User: The target is a STAS domain-containing protein: MVTKKISNDEAFTIERHGDVTVITATPALEKLSFRLEEQAADLILEPIRRQDAPLIVFDLSRVNYFGSMFLALLIRTWKLATASGGSMAISGVTARTRELLRVTSLDIVWPIYDTRSEAVAALELD
The starting nanobody, numbered sequentially along its chain, is: DVQLQESGGGLVQAGGSLRLSCAASGSFLSFLLVGWWRQAPGKEREFVARINNVGRSYLADSVKGRFTISIDSAENTLALQMNRLKPEDTAVYYCFAIDRRNYWGQGTQVTVSS

Folding the sequences together gives this model.
């Protein structure tokens, strides 16, 4: 159940599906690399620090490329979520972003789902 | 395909202890999440405990301080140590694991007598 959606032309939008938090990267992230860190702190990392065992889906379906700053954010989000007993999964990768995750071996660390709906369904434990 | 098999259930007196084990056909360390749910007669399933793929656990408030969840990587088993058991802990306990799909065992009965 979606309780609230935070949407803008910034790098990310956030939705809640019960206990699962879906973070969607937007096409604007390539133009906003400096703001990526600012928005991560305001939208993603601080709320995650306050949650016990957060379940995160990072949806990459709207982007075709991301640089080292965004990759570092993914790693930070994953480390923060897992440190308190939570988890993070990836959804909706393009061929280009799947190859990036493969060459960095992060596709071994993060389960990758074809769609955000599949990722949410897997993480929603009834 | 992942298969999960619970063991260690049984009858125990209130205040006693019991250790549940779950064996998997794949490595527990390769799952995103593994853990335990339970279902008492006439009630809905209730979350008990889970552990993620970096070894951090999360337990339901009703069992914190009494139950411990762990993975034995050498034996490839998931364990639930249950101490100071109460009659309300009586339930069928199910092992679960998540990778691309979620998987459930068939369950093991735990009965706590007063």
């Amino acid at each position: 159940m979606v309780t609230k959606k935070i949407s803008n032309d910034e790098a990310f939008t956030i939705e809640r599906h019960g206990d699962v938090t879906v973070i969607t990267a937007t096409p604007a992230l390539e133009k906003l690399s400096f703001r990526l860190e600012e928005q991560a702190a305001d939208l993603i990392l601080e709320p995650i620090r306050r949650q016990d065992a957060p379940l995160i889906v990072f949806d990459l379906s709207r982007v075709n490329y991301f640089g080292s700053m965004f990759l570092a954010l993914l790693i930070r989000t994953w480390k923060l979520a897992t440190a308190s007993g939570g988890s993070m999964a990836i959804s909706g990768v393009t061929a280009r972003t799947r190859e990036l995750l493969r060459v960095t071996s992060l596709d071994i660390v993060w389960p990758i789902y074809d769609t955000r709906s599949e990722a949410v369904a897997a993480l929603e434990l009834d | 395909d992942v298969q999960l098999q619970e063991s260690g259930g049984g009858l125990v007196q209130a205040g006693g202890s019991l250790r549940l084990s779950c064996a998997a056909s794949g490595s527990f360390l390769s799952f995103l999440l593994v853990g335990w749910w339970r279902q008492a007669p006439g009630k809905e399933r209730e979350f008990v405990a889970r552990i993620n793929n970096v070894g951090r656990s999360y337990l339901a408030d009703s069992v914190k301080g009494r139950f411990t969840i762990s993975i034995d990587s050498a034996e490839n088993t998931l364990a639930l140590q249950m101490n100071r058991l109460k009659p309300e802990d009586t339930a069928v306990y199910y092992c679960f694991a998540i990778d691309r799909r979620n998987y459930w065992g068939q369950g093991t009965q735990v009965t706590v007598s007063s």

Expert: All structures and binding changes here are computed predictions, not laboratory measurements.

User: The first variant changes the binder's R to N at position 56 in CDR2 and R to G at position 101 in CDR3. R56 rests against target A83 and hydrogen-bonds to its backbone, while R101 has no consistent contact. True or false: this strengthens predicted binding.

Expert: True, predicted binding improves, and this becomes the running best. N56 hydrogen-bonds to the backbone of target T82, and G101 grazes target A122. A short amide may suit the end of this target helix, though either mutation could be responsible.

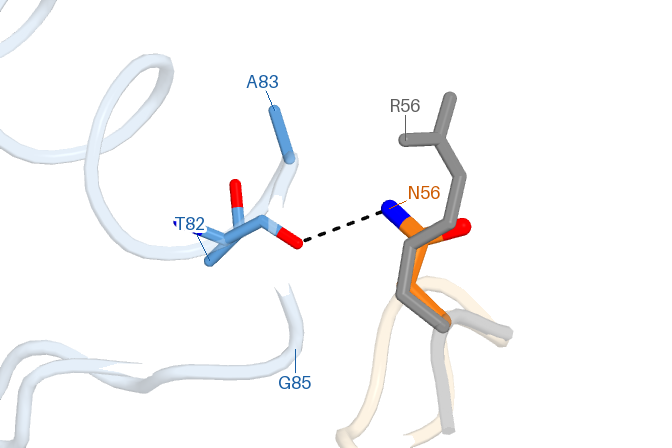
R to N at position 56 near target T82, A83 and G85, with the old side chain gray, the new one orange and target residues blue. Each close-up shows one of several predicted models, with close polar atoms joined by dashes; a bond that most other predictions lack is treated as absent in the text.

User: Assess whether L to M at position 32 in CDR1, with I to V at position 98 in CDR3, damages predicted binding. L32 lies against target S87 and P111, and I98 against target A122, L123 and L125.

Expert: It does; predicted binding suffers badly, and the pair is dropped. No reliable bound arrangement emerges. Both mutations reshape nonpolar contacts, but this variant cannot separate their effects.

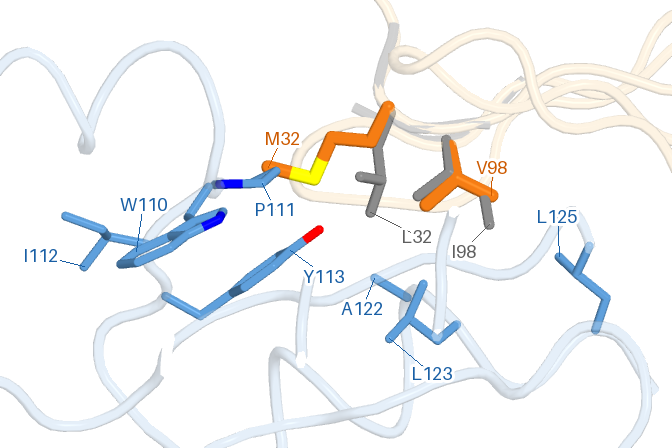
L to M at position 32 and I to V at position 98, overlaid on the earlier pose near target P111, Y113, A122, L123 and L125.

User: Is predicted binding gained or reduced with L to M at position 32 plus D to M at position 99 in CDR3? L32 touches target S87 and P111, and D99 hydrogen-bonds through its backbone to target Y113.

Expert: Reduced, so neither is kept. M32 retains the leucine's contacts and adds target L123, and M99 preserves the backbone bond. However, binder N102 trades its bond to target A121 for contact with A122, while binder I98 and W104 lose target L123 and L125, respectively. That suggests a less favorable seating of CDR3, which either mutation might cause.

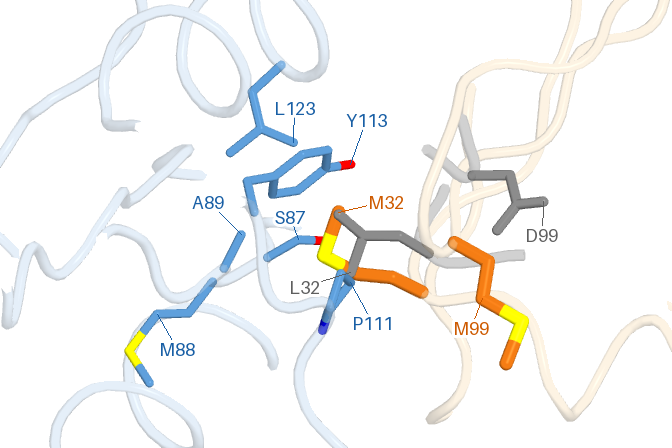
L to M at position 32 and D to M at position 99, with target S87, P111, Y113 and L123.

User: Binder N52 in CDR2 hydrogen-bonds to the backbone of target T82 and G86 and lies against G85. True or false: N to Y at position 52 strengthens predicted binding.

Expert: False; predicted binding gets much weaker, and N52 stays. The model cannot place this variant with confidence. A bulky ring probably cannot fit where the small amide meets the target's glycine loop, or reproduce its hydrogen bonds.

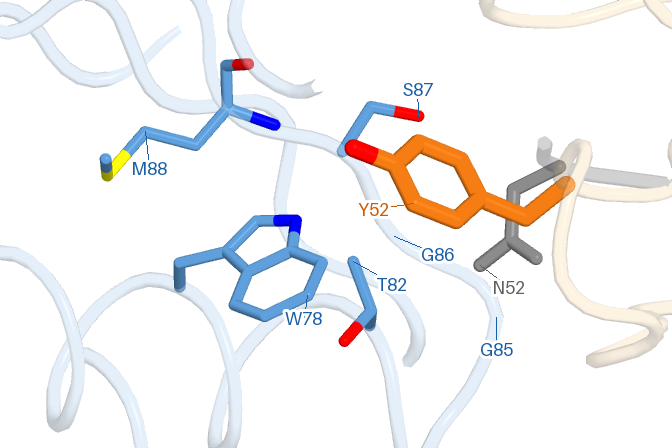
N to Y at position 52, overlaid on the earlier pose near target T82, G85 and G86.

User: Assess whether N to L at position 102 damages predicted binding. This CDR3 asparagine hydrogen-bonds to the backbone of target A121 and touches L125.

Expert: It does; modelled binding falls sharply, with no dependable pose, so N102 remains. Leucine is similar in size, but its side chain cannot hydrogen-bond. The polar link to the target helix probably matters more than extra nonpolar surface near L125.

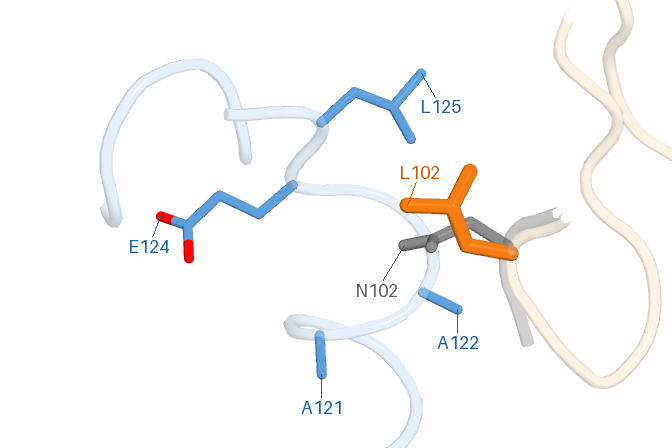
N to L at position 102, overlaid on the earlier pose near target A121, A122 and L125.

User: Is predicted binding gained or reduced with N to L at position 56? Binder N56 hydrogen-bonds to the backbone of target T82.

Expert: Greatly reduced, and the mutation is discarded. The complex is too uncertain to read contacts from. Both the original arginine and the asparagine can donate a hydrogen bond to this helix end, so leucine's inability to do so is a likely cause.

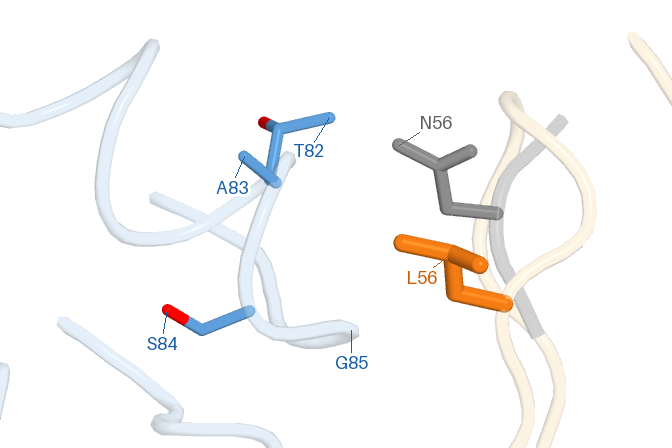
N to L at position 56, with target T82, A83, S84 and G85.

User: Binder R50 in CDR2 hydrogen-bonds to the backbone of target A53 and leans on L55. True or false: R to M at position 50 strengthens predicted binding.

Expert: False; computed binding is far weaker, and R50 is retained. No convincing docked structure appears. Methionine offers a long chain that could meet L55, but lacks arginine's charged, hydrogen-bonding tip, which seems to be the important part.

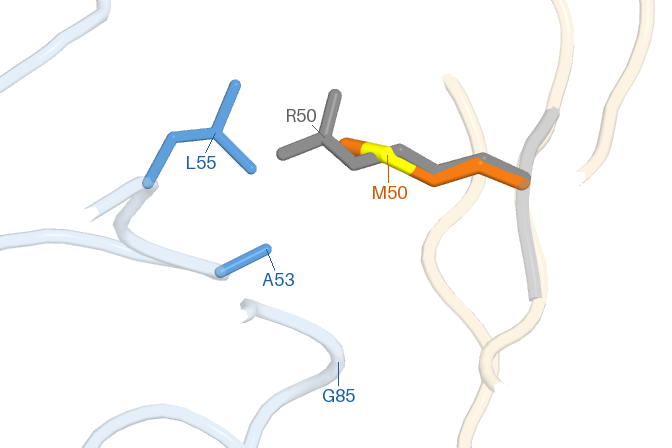
R to M at position 50, overlaid on the earlier pose near target A53, L55 and G85.

User: Assess whether I to V at position 98, on its own, damages predicted binding. Binder I98 contacts target A122, L123 and L125.

Expert: It doesn't; predicted binding improves, making this the running best. V98 sits against target A122 and gives up the other contacts. Being one carbon smaller may let CDR3 settle more comfortably against the helix. The earlier double mutation's setback therefore points to M32, or to the combination.

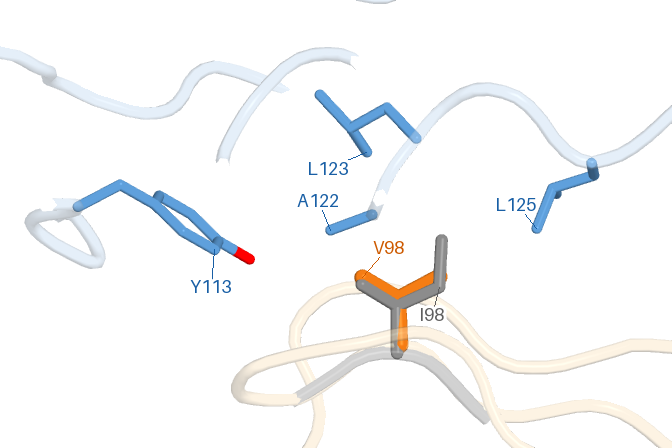
I to V at position 98, with target Y113, A122, L123 and L125.

User: Is predicted binding gained or reduced with N to D at position 52? Binder N52 bonds to the backbone of target T82 and G86, beside G85.

Expert: Heavily reduced, with no trustworthy pose, so the running best stands. Aspartate has nearly the same shape but replaces a hydrogen-bond donor with a negative charge, which backbone carbonyls would repel. Together with the tyrosine result, this suggests the site needs a compact, neutral donor.

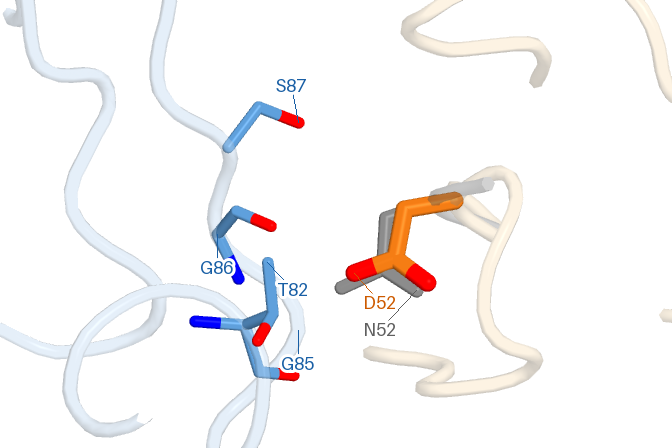
N to D at position 52, overlaid on the earlier pose near target T82, G85, G86 and S87.

User: Binder F96 in CDR3 presses against target L125. True or false: F to V at position 96 strengthens predicted binding.

Expert: True, modelled binding improves, and V96 joins the running best. Valine only brushes L125, but binder framework residue W37 gains a hydrogen bond to that residue's backbone while losing contact with target D126. Removing the ring may give the target's tail room to settle against W37.

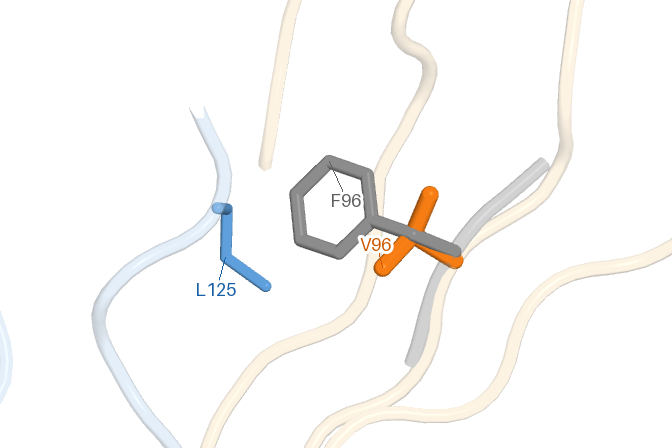
F to V at position 96, with target L125.

User: Assess whether L to W at position 32 damages predicted binding. Binder L32 rests on target S87 and P111.

Expert: It does; predicted binding suffers, and L32 stays. W32 keeps those contacts and adds target M88, A89 and L123, while binder V96 moves closer to target L125. Yet binder N53 loses its hydrogen bond to the backbone of target V109. The large ring may nudge CDR2 out of place, costing more than the added contact returns.

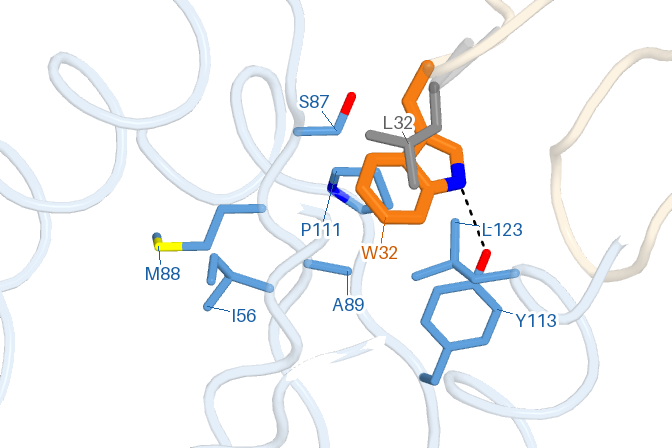
L to W at position 32, with target S87, M88, A89, P111 and L123.

User: Is predicted binding gained or reduced with R to K at position 50 plus G to I at position 101? Binder R50 engages target A53 and L55, while G101 only skims target A122.

Expert: Strongly reduced, and neither is carried forward. The binder's placement becomes uncertain. Lysine keeps the charge but lacks arginine's reach and hydrogen-bond geometry, while isoleucine could restrict the CDR3 turn. Either might explain the loss.

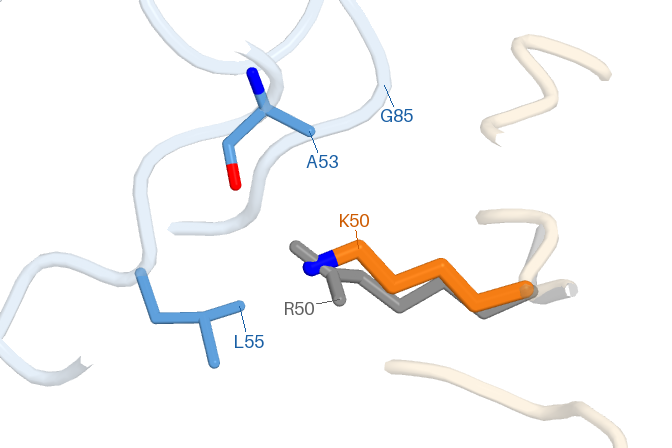
R to K at position 50, overlaid on the earlier pose near target A53, L55 and G85.

User: Binder S57 in CDR2 makes only glancing contact with target S84 and G85. True or false: S to I at position 57 strengthens predicted binding.

Expert: False; predicted binding is essentially unchanged, so S57 remains. I57 is just as peripheral, and its added bulk apparently finds nothing to fill.

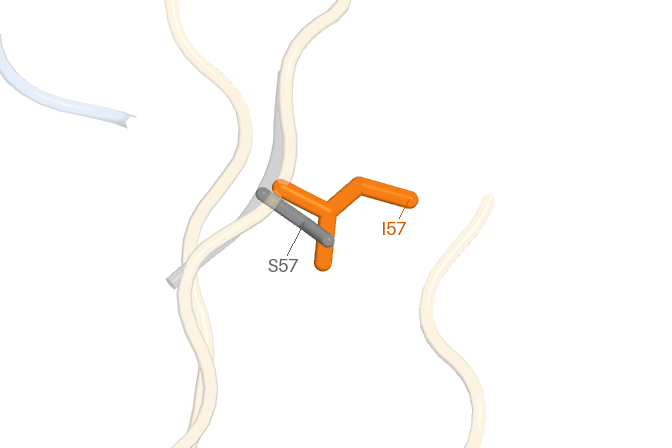
S to I at position 57, with no target residue near enough to be drawn.

User: Assess whether Y to H at position 58 in CDR2, with V to L at position 98, damages predicted binding. Y58 lies over target D52 and A53, and in the running best V98 touches target A122 and L125.

Expert: It does; computed binding drops steeply, and both are set aside. H58 still touches A53 and hydrogen-bonds to target D52, which also gains a salt bridge with binder K64. L98 adds target L123, and binder L33 and N56 pick up target S87 and A83. However, binder N53 and N102 lose their bonds to the backbone of target V109 and A121, and binder V54 leaves target W78. Those anchors may outweigh the gains, though neither mutation can be singled out.

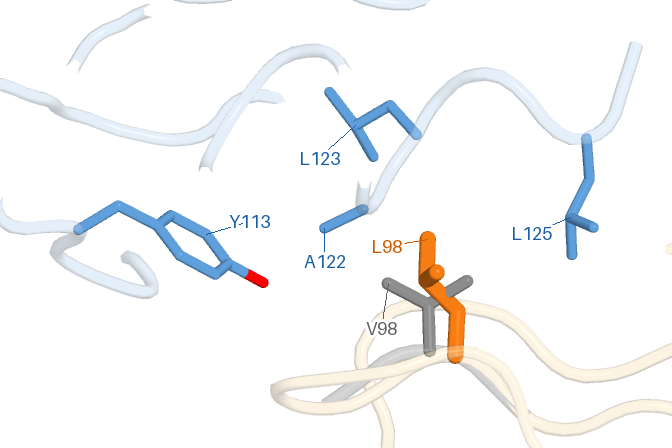
V to L at position 98, with target Y113, A122, L123 and L125.

User: Is predicted binding gained or reduced with L to F at position 32 plus R to A at position 100 in CDR3? L32 meets target S87 and P111, while R100 lightly touches target Y113 and A122.

Expert: Reduced by a wide margin, with no credible pose, so both are dropped. Phenylalanine may crowd the site, as tryptophan seems to, but losing R100 could also unsettle CDR3.

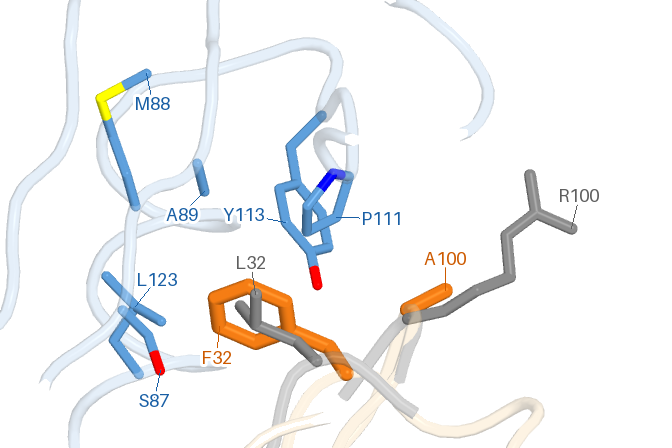
L to F at position 32 and R to A at position 100, with target S87, P111, Y113 and L123.

User: Binder R50 bonds to the backbone of target A53 and touches L55, and binder N53 bonds to the backbone of target V109. True or false: R to P at position 50 with N to P at position 53 strengthens predicted binding.

Expert: False; predicted binding gets far weaker, and the running best holds. The model finds no settled complex. Prolines cannot donate hydrogen bonds and may distort CDR2, though their separate effects are unknown.

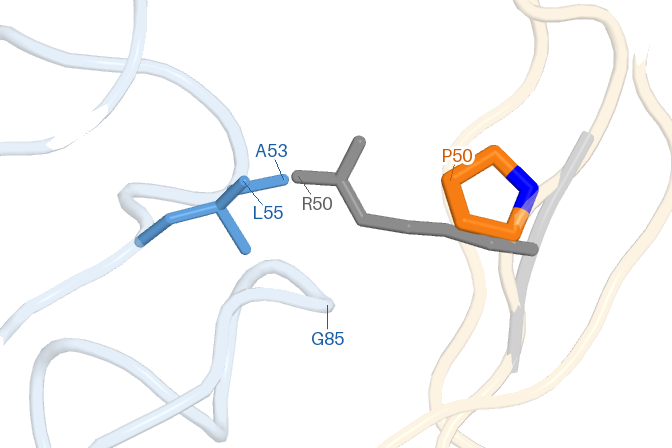
R to P at position 50, overlaid on the earlier pose near target A53, L55 and G85.

User: Which design is best overall, and what does this target want from a binder?

Expert: The best carries N56, V96, V98 and G101, with a confidently modelled interface and far better predicted binding than the start: DVQLQESGGGLVQAGGSLRLSCAASGSFLSFLLVGWWRQAPGKEREFVARINNVGNSYLADSVKGRFTISIDSAENTLALQMNRLKPEDTAVYYCVAVDRGNYWGQGTQVTVSS

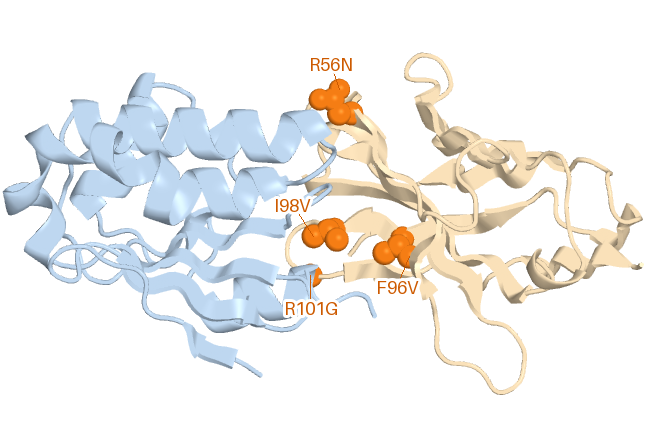
The final complex, with the target pale blue, the binder pale orange and side chains that differ from the start as orange spheres.

The predictions favor polar side chains that hydrogen-bond to the target's backbone. Binder R50 reaches target A53, N52 meets T82 and G86, N56 meets T82, and N102 meets A121 and A122. Binder N53 adds a bond to target V109, although it is never mutated alone.

Around these anchors, the predictions favor modest nonpolar side chains: binder L32 against target S87 and P111, and valines at 96 and 98 near target L125, which also rests against binder W37 and W104. Binder V54 covers target W78 and T82, and Y58 covers D52 and A53.

They disfavor nonpolar replacements at binder positions 50, 56 and 102, a ring or negative charge at 52, and tryptophan at 32. Extra contacts do not appear to pay when they come at the cost of hydrogen bonds to the target's backbone.